# Side-chain edits to a minibinder against a Bet v I/major latex protein

The target is a Bet v I/major latex protein domain-containing protein from the gourd family, Cucurbitaceae.

Target sequence: MKSMKGEVLLNLPAQKAWQMYRDNDVVSKINPELLSRAEYVQGDGGPGTLRLFKLGPAVSSYVEESVEKIEKVETGRSVSYDVVGGELRKMYDPYKVTFTFTPVEGKEKEMCTAQWKAEYEPLTPAIPPPDKARDAALQFLQSFDKFQLSY

Starting binder, 77 residues: GKEMKGTFLLDEEELKVVKELADFFLGDVPKEKYNLILKKKGEGYILSFSYVETKSPDSSPARLFLNMLKINFKEIN

Computed backbone of the complex, before any changes:
Amino acid sequence: MKSMKGEVLLNLPAQKAWQMYRDNDVVSKINPELLSRAEYVQGDGGPGTLRLFKLGPAVSSYVEESVEKIEKVETGRSVSYDVVGGELRKMYDPYKVTFTFTPVEGKEKEMCTAQWKAEYEPLTPAIPPPDKARDAALQFLQSFDKFQLSY
Amino acid sequence: GKEMKGTFLLDEEELKVVKELADFFLGDVPKEKYNLILKKKGEGYILSFSYVETKSPDSSPARLFLNMLKINFKEIN
């Protein structure tokens, strides 16, 4: 099992960032160039939910959609899922993602660290690590600050 | 649909990787759905690949293959 991770510092509280990520209407507005639509095709957001993401034009040549089975939810802190559909599933099996929002000690009302972590196995050795997926995820997390200021 | 294409400069080791990627992504794709041309040039190879993009799942393997080529190899022209 291989892994890859990245993180960004955000100027909003961890619980708010987590709520923005978890809200299908809000998450689709943060940066439509990267993520244009989110919905539950099965379930209500708890473990076992199938969440569909439609990616935006900045990344759709790489990945147009992702179907994600939610495995674990830690309210205000994290969500973990397994990618079960879309282009990533045609390149990696498994492909498991955890988003984690951690309060900055002493600045909990103002800031959090947002982490993306993927655990994955390429379906064939010639498939490279998912650097493009990481870069898109980090760029999306970085967009939380700008969206918050205009929201 | 729109024609999607790329031309790549490969050495011998990169050609082996391309063959693995083609077997994986294109193995079940009918050959009339894409154009893949390999020409030897000096000590290396020039690979040309094209397909017609559609909104159906039929073009997804070709799109992923082209994406892998653009990630791994030197695109020319």

The target's site combines a largely nonpolar loop, Leu123 to Pro128, with a more polar stretch, Ser60 to Glu64, and the helical residues Glu87, Lys90, Met91 and Lys132. The binder meets it with two helices.

All structures and outcomes here come from computation, not experiment. Each round edits the current lead, the best design so far, and is judged against it.

## Round 1

Is N72L worth keeping for binding?

Prediction: Yes, binding improves greatly. On the binder's second helix, Asn72 only grazes target Ala126 and Pro128. Leucine settles against Pro128, probably a better match for that nonpolar ring, and binder Arg63 gains packing against target Ser61. N72L is carried forward.

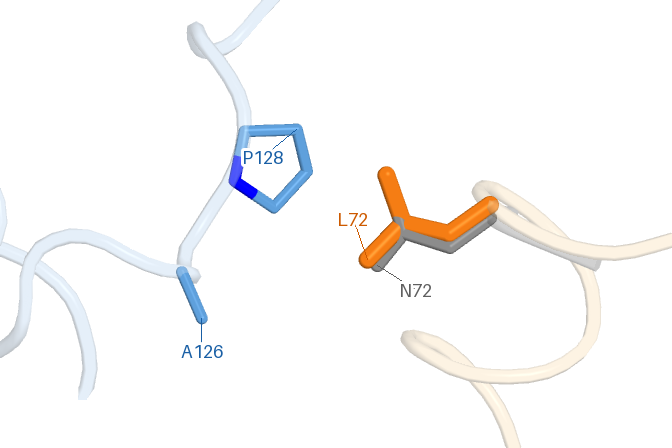
N72L beside target Ala126 and Pro128, with the old side chain gray, the new one orange and target residues blue. Throughout, dashed lines are the polar contacts of just the one model drawn; the discussion ignores those that don't recur across predictions.

## Round 2

Is binding lost with F24H?

Prediction: Yes, binding declines. Phe24, on the binder's first helix, lies against target Leu123, Thr124 and Ile127. Histidine adds a hydrogen bond to the target's Lys90 backbone but loses Ile127, apparently a poor trade. Phe24 stays.

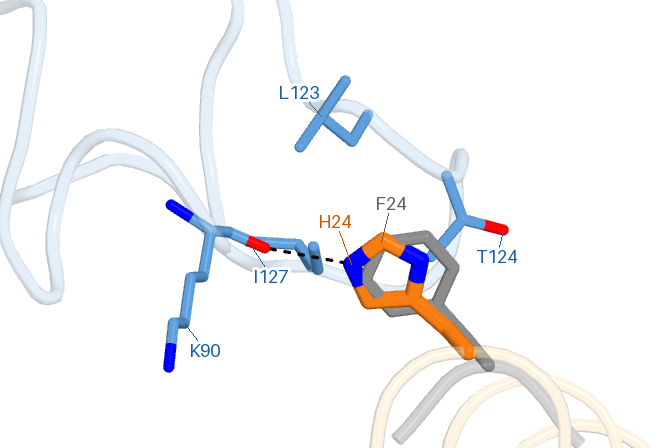
F24H with target Lys90, Leu123, Thr124 and Ile127.

## Round 3

Does L21W loosen the binder's hold?

Prediction: Yes, severely. Leu21, on the binder's first helix, rests against target Ala126 and Ile127. Tryptophan yields no reliable bound structure, perhaps because its large ring cannot fit against the loop.

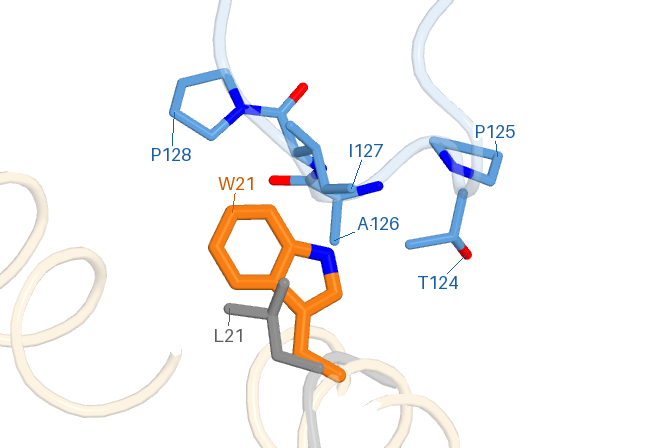
L21W overlaid on the lead's pose, near target Thr124 to Pro128.

## Round 4

Is binding stronger or weaker with L21R?

Prediction: Much weaker. Again the binder cannot be placed with confidence. Arginine brings length and charge where leucine meets nonpolar side chains, suggesting that this position needs a compact hydrophobic residue. Leu21 stays.

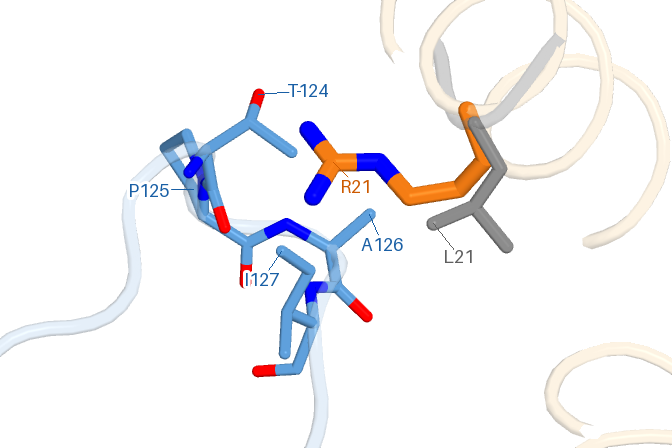
L21R overlaid on the lead's pose, near target Thr124 to Ile127.

## Round 5

What impact do F25Y and L72M together have on binding?

Prediction: Strongly negative, most likely. On the binder's first helix, Phe25 contacts target Met91 and Ile127; tyrosine instead hydrogen-bonds to the Lys90 backbone. Methionine retains leucine's contact with target Pro128.

Elsewhere, binder Ile71 gains target Tyr62, but binder Phe24 loses Ile127 and binder Arg63 loses Ser61. Lost nonpolar packing may be responsible, though neither edit is isolated. Both are dropped.

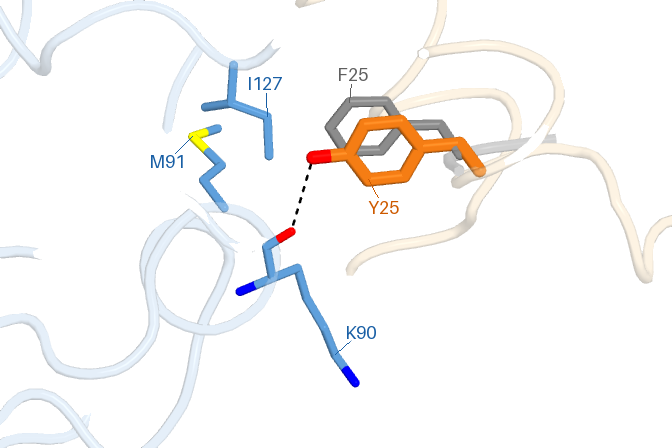
F25Y with target Lys90, Met91 and Ile127.

## Round 6

How does the N67S variant bind compared with the current lead?

Prediction: About equally well. Serine preserves the hydrogen bond from Asn67, on the binder's second helix, to the target's Ser61 backbone, so either polar side chain seems adequate. Binder Arg63 loses its own bond to that backbone at little apparent cost. Asn67 stays.

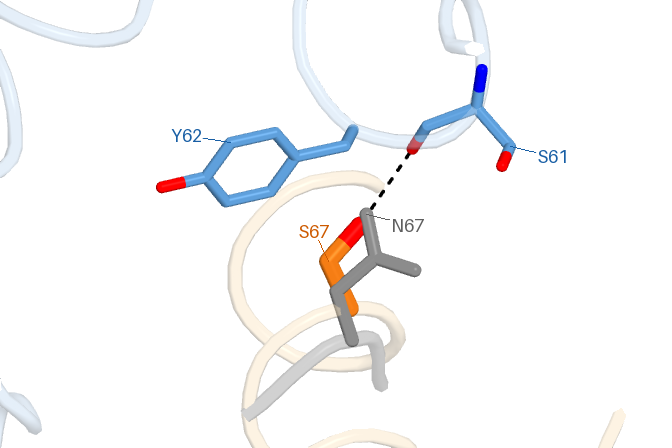
N67S with target Ser61 and Tyr62.

## Round 7

Would D58E and R63A together be worth adopting?

Prediction: No, binding falls sharply. On the binder's second helix, Asp58 has no lasting target contact, whereas Arg63 forms salt bridges with target Glu64 and Glu87 and a hydrogen bond to the Ser61 backbone. The variant has no dependable placement. Losing arginine is the likelier cause, but the edits are not separated.

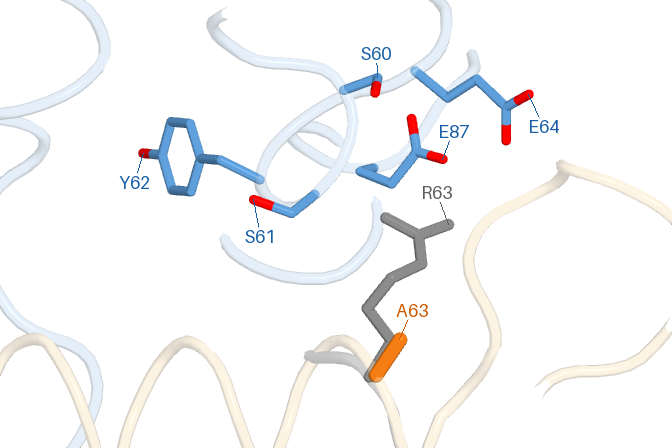
R63A with target Ser61, Glu64 and Glu87.

## Round 8

Is binding lost with E20Y plus N67T?

Prediction: Yes, it declines steeply. Glu20, on the binder's first helix, hydrogen-bonds to target Thr124 and the Ala126 backbone, while binder Asn67 bonds to target Ser61. No convincing complex emerges. Bulky tyrosine, branched threonine or both could disrupt these bonds.

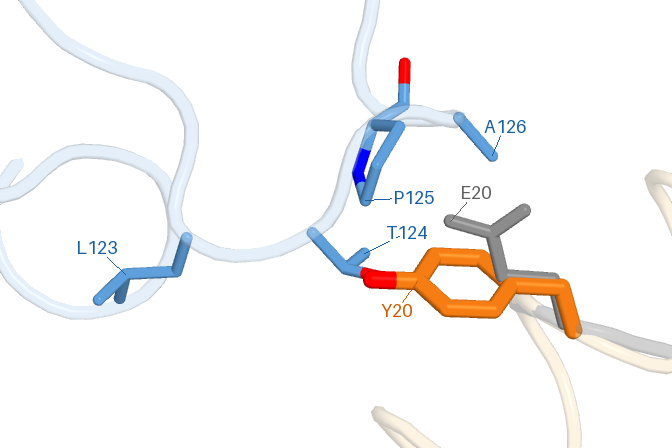
E20Y overlaid on the lead's pose, near target Leu123 to Ala126.

## Round 9

Does L64W reduce the binder's hold?

Prediction: Yes, greatly. Leu64, on the binder's second helix, nestles among target Glu87, Lys90 and Met91. Tryptophan leaves the binder's placement uncertain, plausibly by overfilling that space.

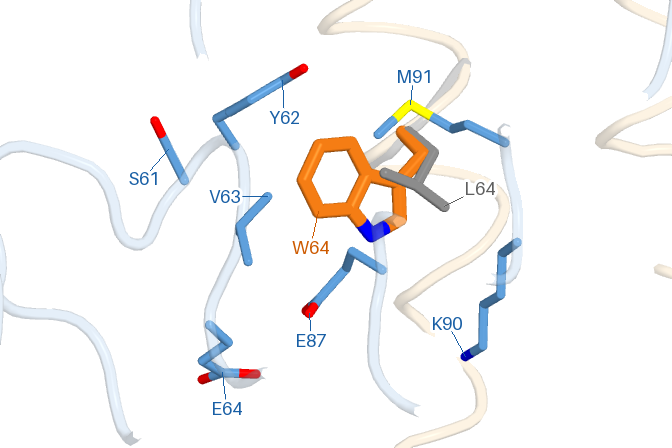
L64W overlaid on the lead's pose, near target Glu87, Lys90 and Met91.

## Round 10

Which word fits binding with S60T: stronger or weaker?

Prediction: Stronger. The binder's Ser60, on its second helix, only brushes target Lys90. Threonine packs against it, probably because the added methyl group meets lysine's hydrocarbon stem. S60T joins N72L in the current lead.

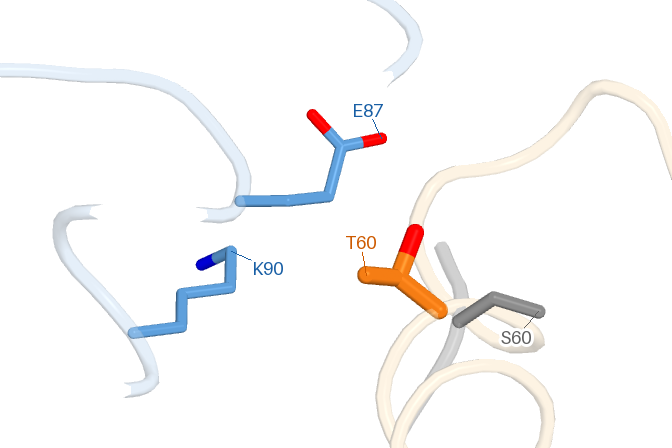
S60T with target Glu87 and Lys90.

## Round 11

How would you describe the impact of I71Y on binding?

Prediction: Very negative, most likely. Ile71, on the binder's second helix, leans on target Lys132. Tyrosine keeps that contact, touches Pro128 and hydrogen-bonds to target Asp131. These contacts do not explain the decline. Ile71 stays.

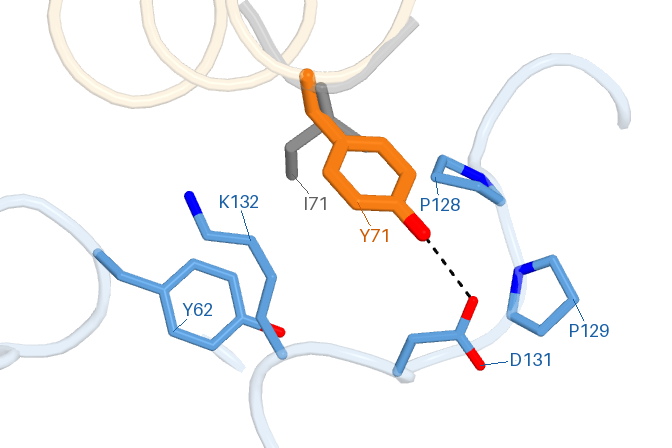
I71Y with target Pro128, Asp131 and Lys132.

## Round 12

How does a variant with G6A and F24L compare with the current lead?

Prediction: It binds far more weakly. Gly6, on the binder's first strand, makes no sustained target contact, while Phe24 spans target Leu123, Thr124 and Ile127. The variant's bound arrangement is unresolved. Leucine may cover the loop poorly, or alanine may strain the binder's fold.

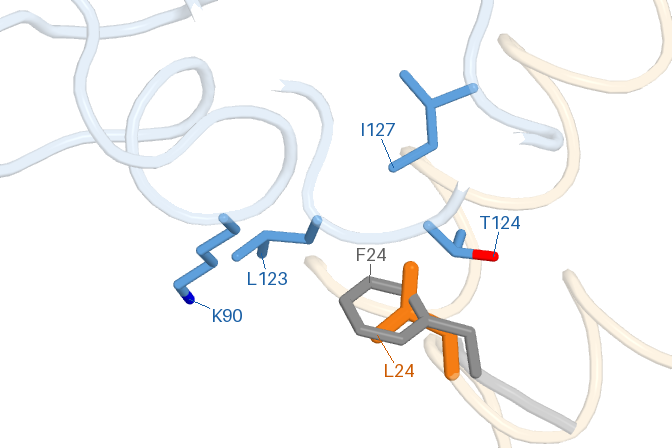
F24L with target Leu123, Thr124 and Ile127.

## Round 13

If M68D were adopted, would it be worth keeping?

Prediction: No, binding drops heavily. Met68, on the binder's second helix, contacts target Met91 and Pro128. Aspartate gives no trustworthy complex, probably because a short, charged side chain is costly to bury between nonpolar partners.

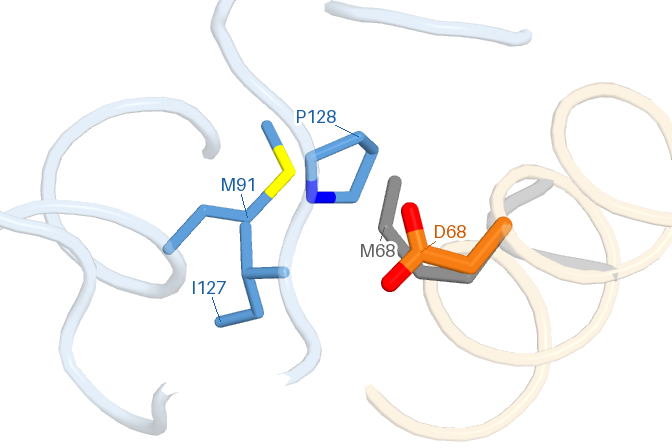
M68D overlaid on the lead's pose, near target Met91, Ile127 and Pro128.

## Round 14

Is any binding lost with E53R?

Prediction: No, it is roughly preserved. Glu53, in a binder loop, sits near the like-charged target Glu64. Arginine makes a salt bridge there and a hydrogen bond to the target's Ser60 backbone. The contacts do not explain why this brings no gain. Glu53 stays.

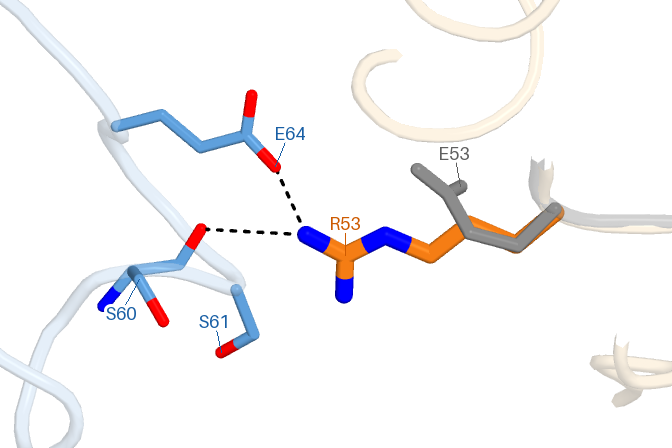
E53R with target Ser60, Ser61 and Glu64.

## Round 15

Do L21V and F25Y together weaken the binder's hold?

Prediction: Yes, by a wide margin. Binder Leu21 and Phe25 jointly cover target Met91, Ala126 and Ile127, and the variant cannot be reliably positioned. Valine's shorter reach, tyrosine's hydroxyl or both may spoil this nonpolar cluster.

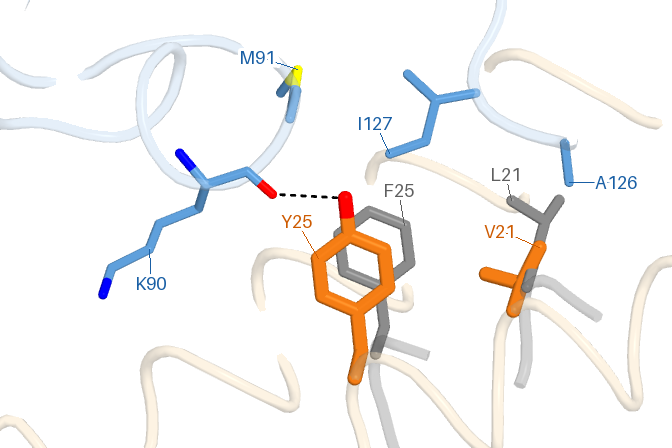
L21V and F25Y with target Lys90, Met91, Ala126 and Ile127.

## Round 16

With V18A and P61M, is binding stronger or weaker?

Prediction: Stronger. Position 18, on the binder's first helix, has no persistent target contact before or after. Neither does Pro61 on the second, and its replacement only skims target Lys90. Contacts explain little here. Removing proline might steady the helix, but neither edit can be credited alone. Both are carried forward.

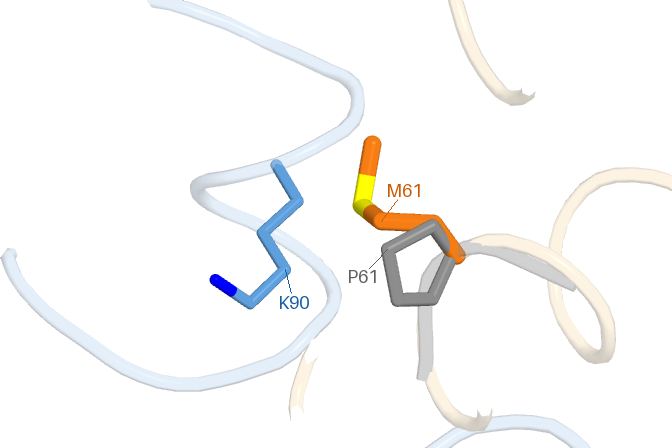
P61M with target Lys90.

## Round 17

What is the impact of T60D on binding?

Prediction: Negative, most likely. Aspartate trades binder Thr60's packing against target Lys90 for a salt bridge, but also lies near the target's acidic Glu64. Binder Ile71 loses contact with target Pro128 as well. Repulsion and lost packing probably outweigh the bridge. Thr60 stays.

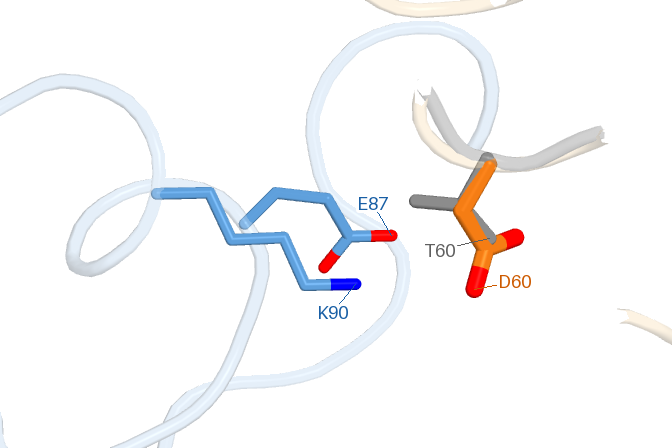
T60D with target Glu87 and Lys90.

## What this target wants

The best design carries V18A, S60T, P61M and N72L. Its interface is confidently modelled, and it is predicted to bind far better than the start.

Final sequence: GKEMKGTFLLDEEELKVAKELADFFLGDVPKEKYNLILKKKGEGYILSFSYVETKSPDSTMARLFLNMLKILFKEIN

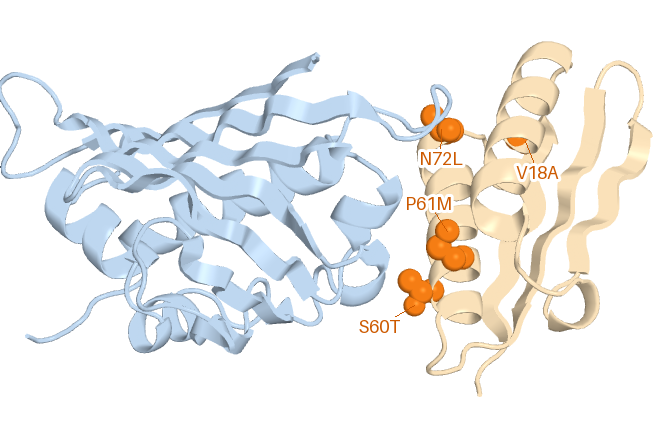
The final complex, with the target pale blue, the binder pale orange and side chains that differ from the start as orange spheres.

On the binder's first helix, the predictions favor nonpolar Leu21, Phe24 and Phe25 around target Ile127, with Glu20 hydrogen-bonding to the same loop. On the second, they favor moderately sized hydrophobic residues: Leu64 against target Lys90 and Met91, and Met68, Ile71 and Leu72 around target Pro128.

At the polar side of the site, they favor binder Thr60 against target Lys90, Arg63 between target Glu64 and Glu87, and asparagine or serine at binder position 67 for the target's Ser61 backbone. Binder Ala18 and Met61 are favored as a pair, and support for Glu20, Phe25 and Arg63 likewise comes from paired edits.

The predictions disfavor large aromatics at binder positions 21, 64 and 71, arginine at 21, histidine at 24, and aspartate at 60 or 68. Above all, they favor keeping well-fitted nonpolar packing over trading it for a new hydrogen bond or salt bridge.